# Reading a Nanobody Interface on an Hpt Domain, One Substitution at a Time

## The surface under the binder

The target is an Hpt domain-containing protein from Pseudodesulfovibrio indicus; Hpt domains relay phosphoryl groups in bacterial signalling. The binder is a nanobody, a single antibody domain that reaches its target mainly through three loops, CDR1, CDR2 and CDR3. Residues are numbered sequentially along each chain, not by an antibody scheme.

Target sequence: MPRIPVTVDPELEPIMARYLDLRRQELIALKAALDKEDYDSVIEFGHTLKGNGSSYGFPRLSELGRELEGAGAARDRDAAIELAGEVGYFLDNVDITFG

Starting binder sequence: QVQLVESGGGLVQAGDSLRVSCAGSGFTFSTNLMGWFRQAPGKEREFVASIAPNGDPLYADSVRGRFTISRDNAESMMYLQMNSLKPEDTAVYYCAAILYRRGGGSGTIQPPYWGQGTQVTVSS

Predicted starting complex, target first:
């Protein structure tokens, strides 16, 4: 799989690592919400991800958050599942370089 | 000419509360990630808390449940409410502004801008 490179000042490593770890935990909860067709939780996850991704240096996560918010509002289960998979792909493939 | 000025530090007893503040100028405060770091004597500076423009916070495990970060975008202020203080919280507390490179740039995060710090001393 191709890596998604991000370059970060070394002193910011704990912020970036903790941010990503929280998103991974939240993704597990999102997948459980989708199994229950809990679209209010999908909207909330998407809204939060939209609002925080870019400021932590991950604009792709903000875009996915926006799309997830929209899929949740539309109650579009298939779109939301696909988008959750794309969040998982990003989180599994982001490669942070400290320089 | 980014400027970050911390205030509110002092000497307190273990178990006390203290609020430190950071005033930001010379940049668009409301769109940037802001953070608190601290440095104890003889140790490297460590992350304490950060707060996204939308108010979403992030905490180090050592302070979760005791510290609350907040921001006032209209006044360009960030705060750290520190409750249940312990001697190990003794440190210089630094405000940080974390600016993401914009436009067509990839995920490059510039080095933080730092304030001069405010001393917090917690005696037993």
């Amino acid at each position: 799989m191709p890596r998604i490179p991000v370059t970060v000042d070394p002193e910011l490593e704990p912020i970036m690592a903790r941010y990503l770890d929280l998103r991974r935990q939240e993704l597990i909860a999102l997948k459980a919400a989708l199994d229950k067709e809990d679209y209010d939780s999908v909207i909330e996850f998407g809204h939060t991800l939209k609002g925080n991704g870019s400021s932590y240096g991950f604009p792709r996560l903000s875009e996915l958050g926006r799309e997830l918010e929209g899929a949740g509002a539309a109650r579009d289960r298939d779109a939301a599942i696909e988008l959750a998979g794309e969040v998982g792909y990003f989180l599994d493939n982001v490669d942070i370089t400290f320089g | 000419q980014v400027q970050l000025v911390e205030s509110g530090g002092g000497l307190v007893q273990a178990g006390d509360s203290l609020r430190v503040s950071c005033a930001g100028s010379g940049f668009t405060f409301s769109t940037n990630l802001m953070g608190w770091f601290r440095q104890a004597p003889g140790k490297e500076r460590e992350f304490v808390a950060s707060i996204a423009p939308n108010g979403d916070p992030l905490y180090a495990d050592s302070v979760r449940g005791r510290f609350t970060i907040s921001r006032d975008n209209a006044e360009s202020m960030m705060y750290l409410q520190m409750n249940s203080l312990k001697p190990e919280d003794t440190a210089v507390y630094y405000c940080a502004a974390i600016l993401y490179r914009r436009g067509g740039g990839s995920g490059t995060i510039q080095p933080p801008y730092w304030g001069q710090g405010t001393q917090v001393t917690v005696s037993s």

The binder covers a surface built mostly from helices. One stretch offers Glu11, Leu12, Ile15, Met16, Arg18, Tyr19 and Leu22; another offers Asn52, Ser55 and Tyr56. Beside them lie the strand residues Val6, Thr7 and Val8, and loop residues such as Asp9 and Gly57. The surface is therefore greasy in the middle, with charges at Asp9, Glu11 and Arg18.

In the starting design, binder residues Leu33 (CDR1) and Leu58 (CDR2) meet around target Tyr56. Ile98 and Ile109 (CDR3) cover Leu12, Val8 and Met16, while Arg45 and Asp61 form salt bridges with Glu11 and Arg18.

Every structure and every effect on binding described here comes from a predictive model, not from a laboratory measurement. Whether any of these designs really binds is unknown. Each step below is compared with the baseline, meaning the best design so far.

## CDR1 and CDR2 around Tyr56

Step 1 combines Leu33Gln in CDR1 with Leu58Val in CDR2. Binding to the target is assessed for this double variant, which is predicted to bind far less strongly than the baseline. In the baseline, Leu33 rests against target Ser55 and Tyr56, and Leu58 touches Ile15, Arg18, Tyr19, Leu22 and Tyr56. The model finds no reliable placement for the variant, so its new contacts cannot be read. A polar glutamine and a smaller valine probably both suit this greasy area less well, but the step cannot separate them.

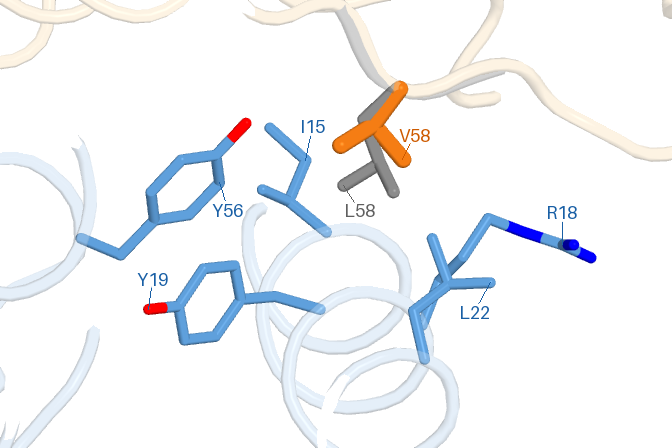
Leu58Val, with the variant laid onto the earlier design's pose, beside target Ile15, Arg18, Tyr19, Leu22 and Tyr56; the old side chain is gray, the new one orange and the target blue. Only one of the repeated predictions is pictured each time, with dashes for its possible hydrogen bonds; the discussion ignores those that don't recur across predictions.

Step 2 returns to the baseline and makes one substitution, Leu58Ser. Carrying it, the complex is predicted to be far less stable than the baseline. The same five target residues lose their leucine partner, and again no trustworthy placement emerges. Because nothing else changes, the predicted loss belongs to position 58. The likely reason is that serine is too small and too polar to replace leucine among these side chains.

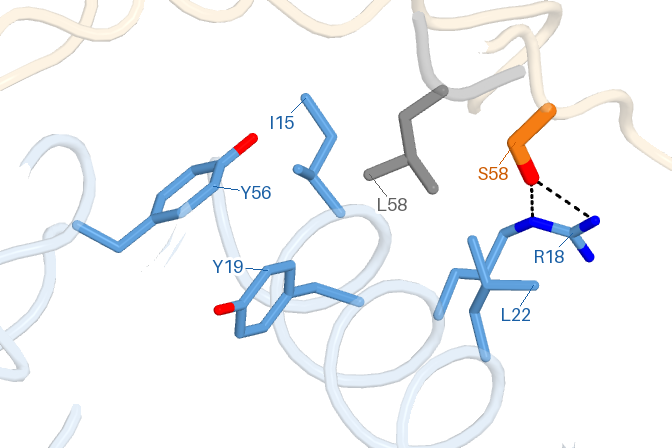
Leu58Ser beside target Ile15, Arg18, Tyr19, Leu22 and Tyr56.

## CDR3 beside the strand

Step 3 places a large aromatic residue in CDR3 with Gly107Phe. With it, predicted binding holds roughly steady, and the baseline stays as it was. Gly107 has only slight contact with target Val6, Thr7 and Gly57; Phe107 instead lies against Pro59. The new aromatic contact perhaps does little more than make up for the slight ones it replaces.

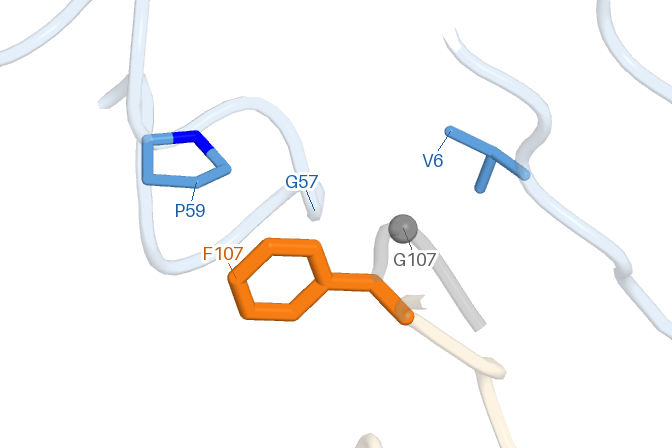
Gly107Phe with target Val6, Gly57 and Pro59.

Step 4 makes three CDR3 substitutions: Arg101Thr, Ile109Leu and Gln110Arg. The variant is predicted to bind about as strongly as the baseline, which is kept. Position 101 has no steady target contact before or after. Leu109 keeps the backbone hydrogen bond that Ile109 makes with Thr7, adds one with Asp9, and extends its greasy contacts to Leu12 and Tyr56. Arg110 only grazes Asp9 and Leu12, much as Gln110 grazes Leu12. Contact with Asp9 also passes from binder Pro112 to Pro111. The contacts do not explain why this broader reach brings no predicted gain.

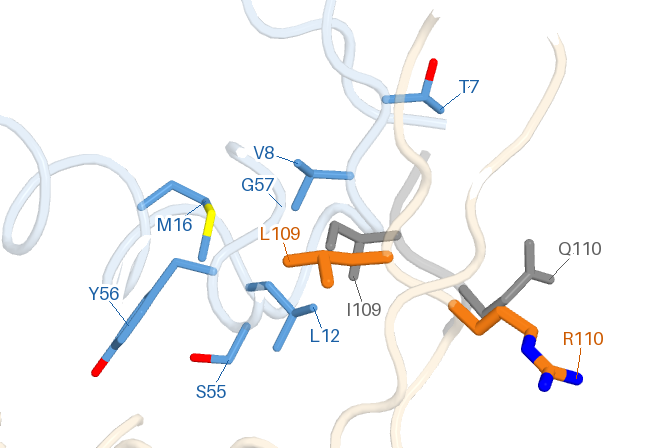
Ile109Leu and Gln110Arg with target Thr7, Val8, Leu12, Met16, Ser55, Tyr56 and Gly57.

Step 5 puts two positive charges near the end of CDR3, Pro111Lys and Pro112Lys. For this variant, predicted binding persists about unchanged, and the baseline remains. Pro112 touches Asp9 and Leu12; Lys112 keeps Leu12 and forms salt bridges with Asp9 and Glu11. Lys111 loses the slight contact Pro111 has with Asp9. Elsewhere, Phe37 gains Leu12, and Thr108 and Gln110 gain backbone hydrogen bonds with Thr7. Against that, Leu58 loses Leu22, and Ile109 loses both its backbone bond with Thr7 and its contact with Gly57. The favorable pairing of opposite charges may simply be offset by these losses.

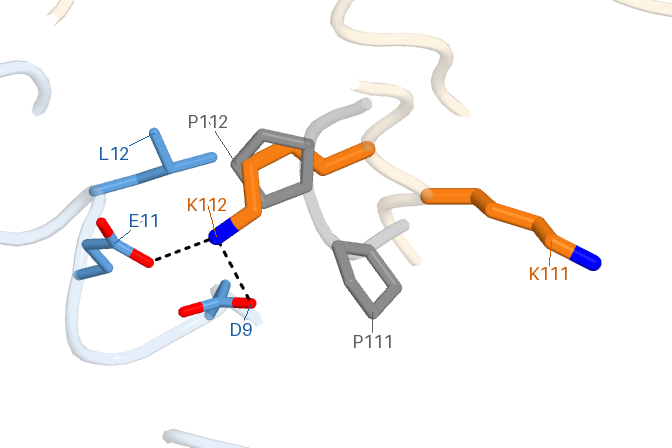
Pro112Lys and Pro111Lys with target Asp9, Glu11 and Leu12.

## The greasy contacts of all three loops

Step 6 pairs Leu33Phe in CDR1 with Leu58Glu in CDR2. Scored against the baseline, the variant's predicted binding is judged far worse. The baseline leucines cover Ser55 and Tyr56 from position 33, and Ile15, Arg18, Tyr19, Leu22 and Tyr56 from position 58. No dependable arrangement replaces them. A negative charge at 58 is probably costly beside Ile15 and Leu22, in keeping with step 2, but the share due to Phe33 remains unknown.

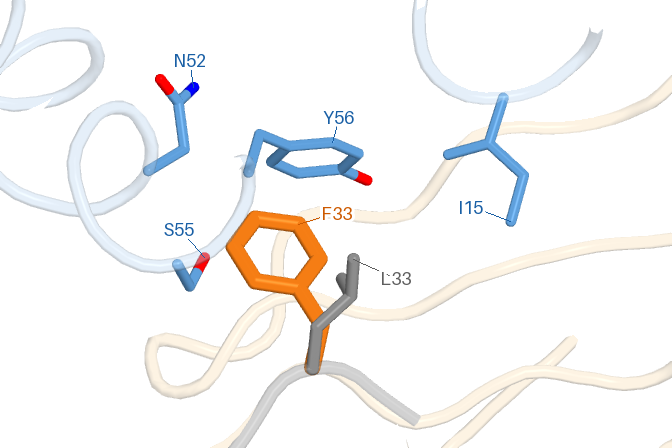
Leu33Phe, with the variant laid onto the earlier design's pose, near target Ile15, Asn52, Ser55 and Tyr56.

Step 7 makes three CDR3 substitutions, Ile98Asp, Gly107Ser and Gln110His. The triple variant is predicted to bind less strongly than the baseline. Ile98 rests on target Leu12, while Gly107 and Gln110 make only slight contacts. The variant's placement is too uncertain to show what replaces them. Setting a charged aspartate against Leu12 is a plausible cause, though the other two substitutions cannot be excluded.

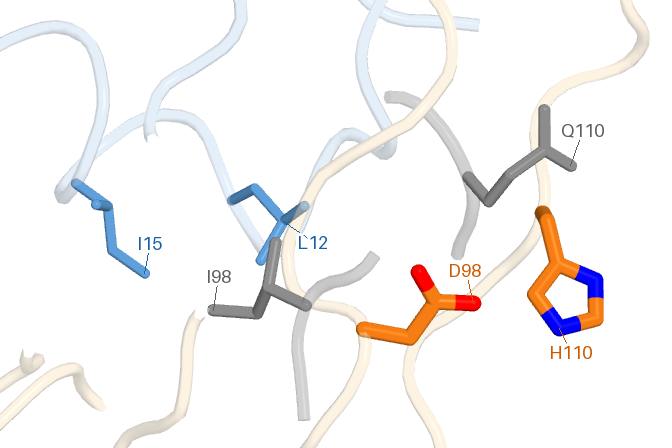
Ile98Asp and Gln110His near target Leu12 and Ile15.

Step 8 joins Ala52Val in CDR2 with Ser106Gly and Ile109Leu in CDR3. Carrying all three, the complex is predicted to be more stable than the baseline, and the variant becomes the new baseline. Ala52 touches only Asn52 of the target; Val52 also reaches Ser55 and Tyr56. Leu109 keeps Met16 and Gly57 and gains Leu12 and Tyr56, but gives up Val8 and the backbone bond with Thr7. Position 106 has no steady contact either way, and Pro53 and Asn54 lose their contacts with Ser55 and Gly51. The larger nonpolar side chain at 52 may help, but the three substitutions are not separated.

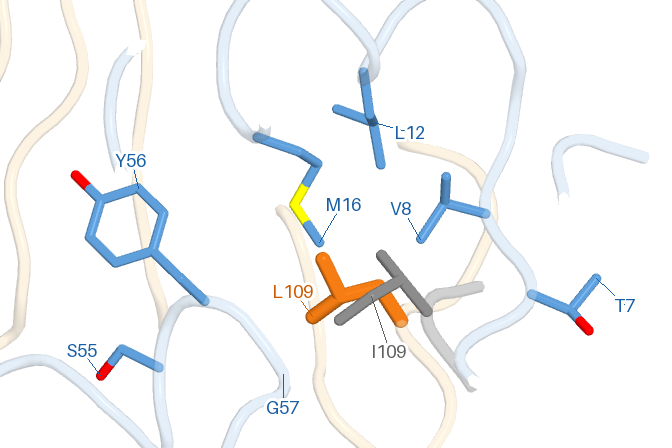
Ile109Leu with target Thr7, Val8, Leu12, Met16, Ser55, Tyr56 and Gly57.

Step 9 is a single CDR3 substitution, Pro111Ile. With it, predicted binding improves, and Ile111 is carried forward in the new baseline. Pro111 merely grazes target Asp9, whereas Ile111 settles against it. The loop shifts its contacts too: the Tyr100 side chain hydrogen-bonds to the backbone of Ser54, and Thr108 gains backbone bonds with Pro5 and Thr7. In exchange, Tyr100 leaves Gly57, and Leu109 leaves Leu12 and Met16. The predicted gain belongs to this substitution, perhaps because the bulkier isoleucine makes a fuller contact.

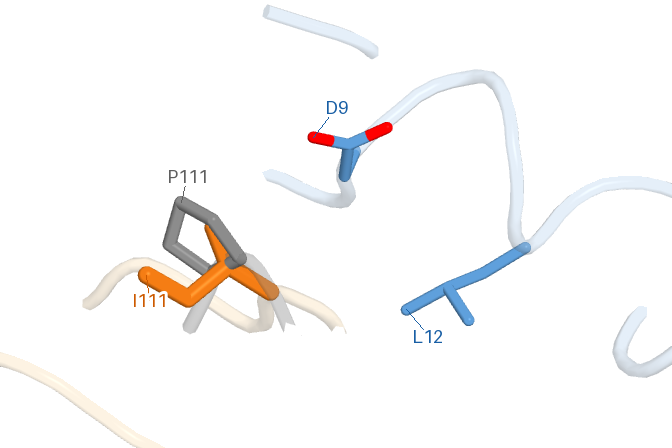
Pro111Ile with target Asp9 and Leu12.

## CDR2 and CDR3 changed together

Step 10 combines Asn54Gln and Asp56Ser in CDR2 with Leu109Ser in CDR3. The variant is predicted to bind far less strongly than the baseline. Asp56 hydrogen-bonds to target Asn52; Ser56 only brushes Tyr56. Leu109 rests on Thr7, which Ser109 scarcely meets, while position 54 keeps its slight contact with Gly51. Phe47, Tyr100 and Arg102 gain Pro14, Gly57 and Pro59, respectively. However, Tyr100 loses its bond to Ser54, and Gln110 loses Leu12 and a backbone bond with Asp9. The lost polar bond at 56 and the smaller side chain at 109 are both likely contributors, with no way to rank them.

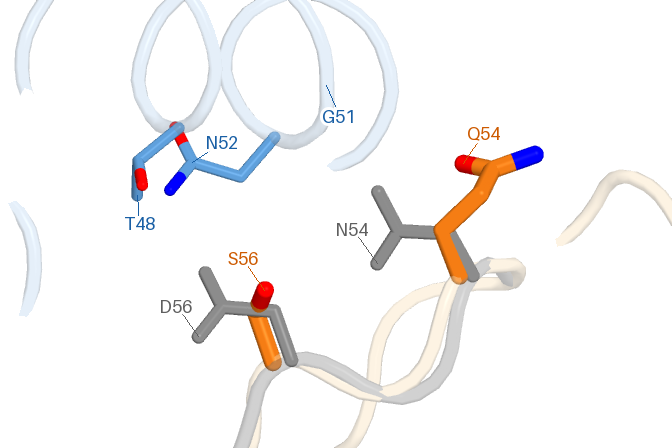
Asn54Gln and Asp56Ser with target Thr48, Gly51 and Asn52.

Step 11 brings together Val52Ile in CDR2 and Leu109Val and Pro112Thr in CDR3. For this variant, predicted binding deteriorates greatly. Ile52 touches the same Asn52, Ser55 and Tyr56 as Val52. Val109 even gains partners: backbone bonds with Thr7 and Asp9, and contacts with Val8, Leu12 and Met16. Thr112 loses the contacts of Pro112 with Asp9 and Leu12. Farther away, Tyr100 gains Gly57 and Pro59 and Gly107 gains a backbone bond with Thr7, but Phe37 loses Ile15, Leu58 loses Leu22 and Asp56 loses its bond to Asn52. The contacts do not single out a cause, although the loss at Asp56 also occurs in step 10.

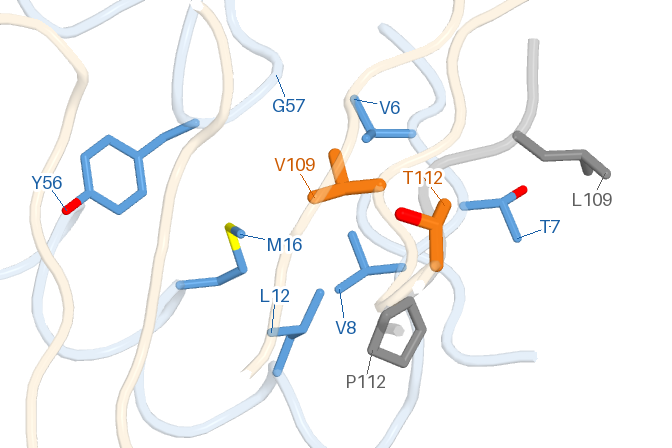
Leu109Val and Pro112Thr, with the old binder laid onto the new pose, near target Val6, Thr7, Val8, Leu12, Met16, Tyr56 and Gly57.

Step 12 pairs Leu33Gln in CDR1 with Gly107His in CDR3. Scored against the baseline, its predicted binding is judged worse. Gln33 keeps Tyr56 but loses Ser55, while His107 gains a hydrogen bond to Thr7 where Gly107 only grazes Ile4 and Pro5. Around them, Ser50 trades its hydrogen bond to Tyr56 for contact with Ile15, Val52 leaves Asn52, Leu58 exchanges Leu22 for Ile15, and Phe47 gains Pro14. Polar glutamine is probably a poorer neighbor for Tyr56 than leucine, but His107 may share the blame.

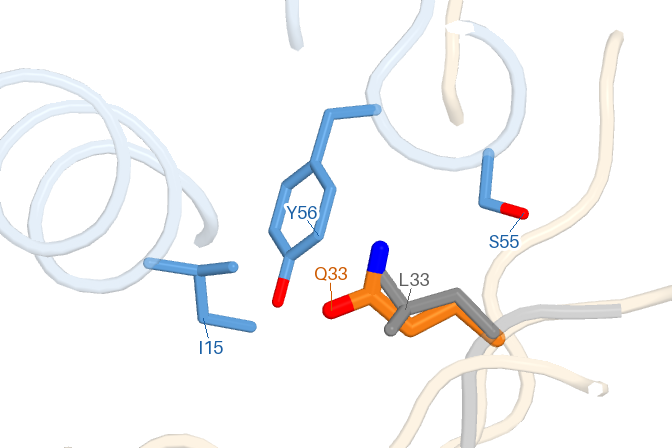
Leu33Gln with target Ile15, Ser55 and Tyr56.

## The end of CDR3 near Asp9

Step 13 tests Gln110Arg alone. The variant is predicted to bind about as strongly as the baseline, which stays in place. Gln110 has backbone bonds with Thr7 and Asp9, contacts with Val8 and Leu12, and a side-chain bond to the backbone of Ser55. Arg110 keeps none of these and instead hydrogen-bonds to the backbone of Gly99. Tyr100 exchanges its Ser54 bond for contacts with Gly57 and Pro59; Leu58 gains Ile15, Phe37 loses it, and Tyr59 loses its backbone bond to Arg18. The contact changes do not explain why so large a rearrangement has so little predicted cost.

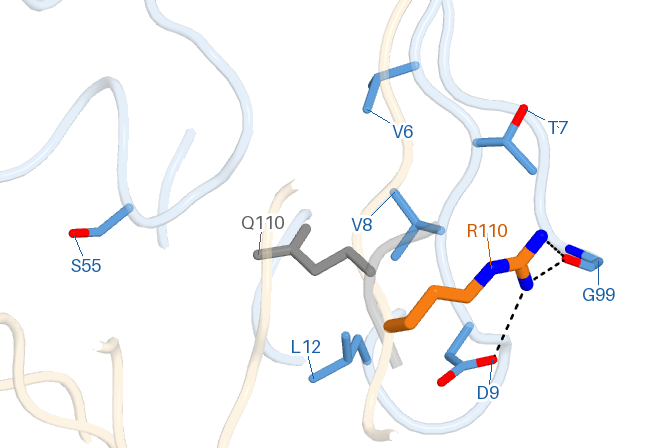
Gln110Arg with target Val6, Thr7, Val8, Asp9, Leu12, Ser55 and Gly99.

Step 14 adds Gly104Ala and Pro112Asp to Gln110Arg. Carrying the three, the complex is predicted to be more stable than the baseline, and the variant takes its place. Arg110 again exchanges the glutamine's contacts for a bond to the Gly99 backbone. Ala104, like Gly104, has no steady contact, and Asp112 loses Asp9 and Leu12. The shifts at Phe37, Leu58 and Tyr100 repeat those of step 13, while Thr108 loses its backbone bond with Pro5. Since Arg110 alone is predicted to change little, the predicted gain seems to need one or both of the other substitutions, yet the contacts do not show how.

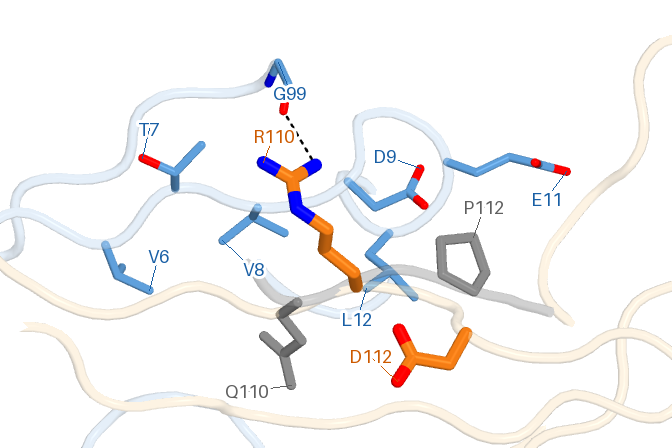
Gln110Arg and Pro112Asp with target Val6, Thr7, Val8, Asp9, Glu11, Leu12 and Gly99.

## From CDR1 to the edge of CDR3

Step 15 combines Val52Leu and Tyr59Val in CDR2 with Gly107Arg in CDR3. With them, predicted binding weakens greatly. Leu52 keeps Asn52 and Tyr56 but loses Ser55, and Leu33 loses Ser55 as well. Val59 retains the backbone bond to Arg18. Arg107 gains Val6 and keeps a backbone bond with Thr7, but loses the one with Pro5. These modest changes do not account for so large a predicted loss, and no single substitution can be blamed.

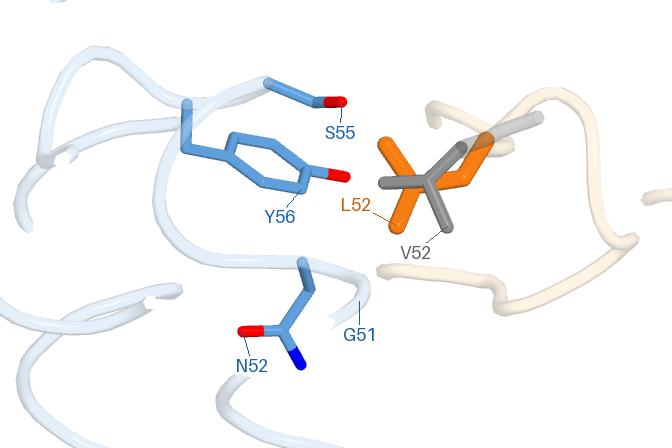
Val52Leu with target Gly51, Asn52, Ser55 and Tyr56.

Step 16 makes two CDR1 substitutions, Thr31Arg and Asn32Tyr. The variant is predicted to bind more strongly than the baseline, and both substitutions are carried forward. Neither position has a steady target contact before or after. Elsewhere, Tyr100 gains Val6 and Arg102 gains Pro59, while Leu58 loses Ile15. Any benefit would have to be indirect, and the contacts do not reveal its source.

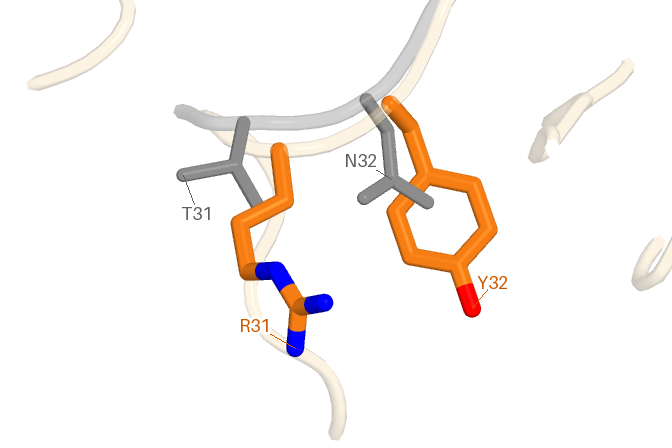
Thr31Arg and Asn32Tyr, with no target residue close enough to be drawn.

Step 17 pairs Pro53Val in CDR2 with Ile111Leu in CDR3. For this variant, predicted binding to the target persists about unchanged, so the baseline stands. Pro53 gives up only a slight contact with Ser55. Leu111 keeps both the backbone bond to Asp9 and the contact with Leu12, probably because leucine and isoleucine are similar in size and greasiness. Arg45 loses its salt bridge with Glu11, Trp114 loses Glu11 and Arg102 loses Pro59, with no clear predicted penalty.

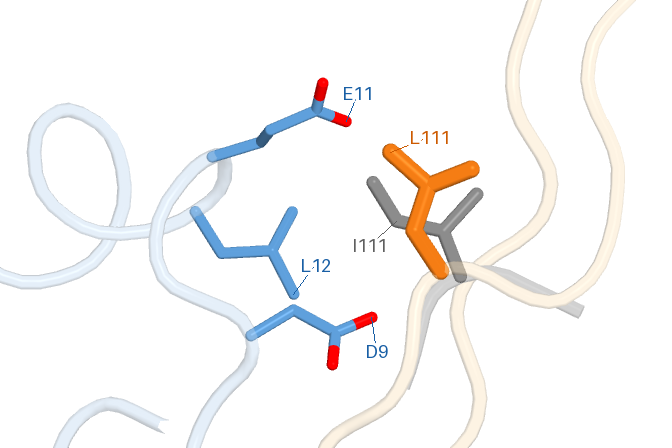
Ile111Leu with target Asp9, Glu11 and Leu12.

Step 18 makes three CDR3 substitutions, Leu99Ser, Gly106Ser and Arg110Lys. Scored against the baseline, its predicted binding is judged worse. Position 99 has no steady contact in either design, and Ser106 rests on Pro5, which Gly106 only grazes. Arg110 has a salt bridge with Asp9 and a side-chain bond to the backbone of Gly99; Lys110 merely grazes Asp9 and Leu12. Leu58 regains Ile15. Losing the salt bridge is a likely contributor, although the substitutions come together.

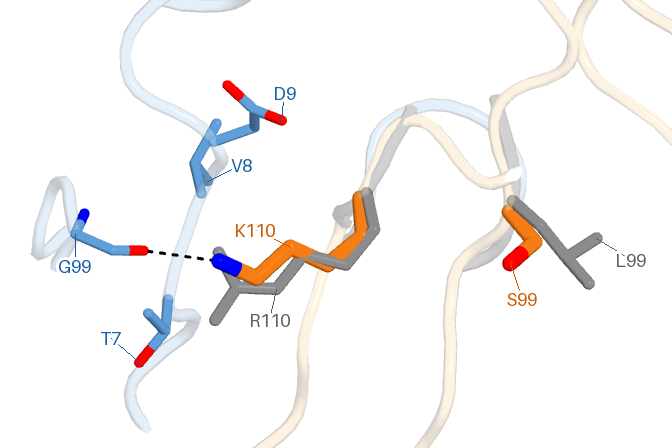
Arg110Lys and Leu99Ser with target Thr7, Val8, Asp9 and Gly99.

## The complete interface

The best design overall is the baseline set in step 16, predicted to bind far more strongly than the starting design.

Final binder sequence: QVQLVESGGGLVQAGDSLRVSCAGSGFTFSRYLMGWFRQAPGKEREFVASIVPNGDPLYADSVRGRFTISRDNAESMMYLQMNSLKPEDTAVYYCAAILYRRGAGGGTLRIDYWGQGTQVTVSS

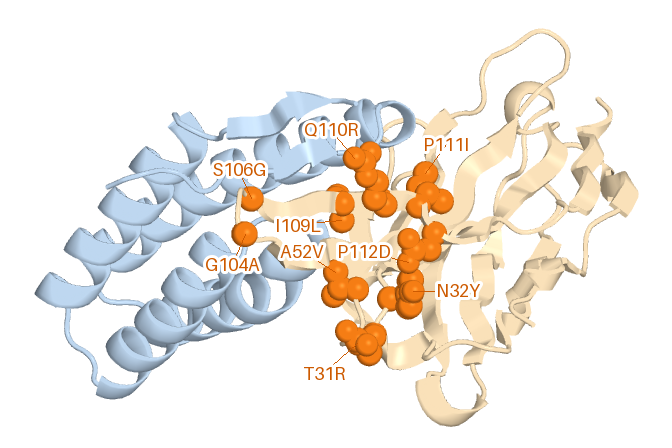
The whole final complex, with the target pale blue, the binder pale orange and the side chains that differ from the start shown as orange spheres.

## What this target wants from a binder

The predictions favor a greasy core around target Tyr56. Position 58 has the clearest evidence: leucine is favored, serine alone is predicted to be very costly, and glutamate and valine appear only in combinations that are predicted to fare far worse. Leucine is also the safer choice at 33, though its replacements were never tested alone. At 52, valine belongs to a favorable combination, while isoleucine and leucine appear only in unfavorable ones.

Along CDR3, the predictions favor isoleucine at 111, with leucine probably similar. Leucine at 109 and isoleucine at 98 suit the nonpolar surface around Leu12, but the evidence against their replacements comes from combined substitutions. Arginine at 110 can pair with Asp9; alone it is predicted to be roughly neutral, and lysine appears only in a combination that scores worse. Position 107 tolerates phenylalanine in the predictions, while serine, histidine and arginine there occur only in combinations that do worse.

Polar contacts frame this core. Asp56 with Asn52, and Asp61 with Arg18, are worth keeping, with the caution that Asp56 was replaced only alongside other residues. The main thing to avoid is polarity or charge at 58, and probably at 98 as well. Finally, contacts are an incomplete guide: substitutions at 31 and 32 accompany a predicted gain without touching the target, and several steps gain contacts without any predicted benefit.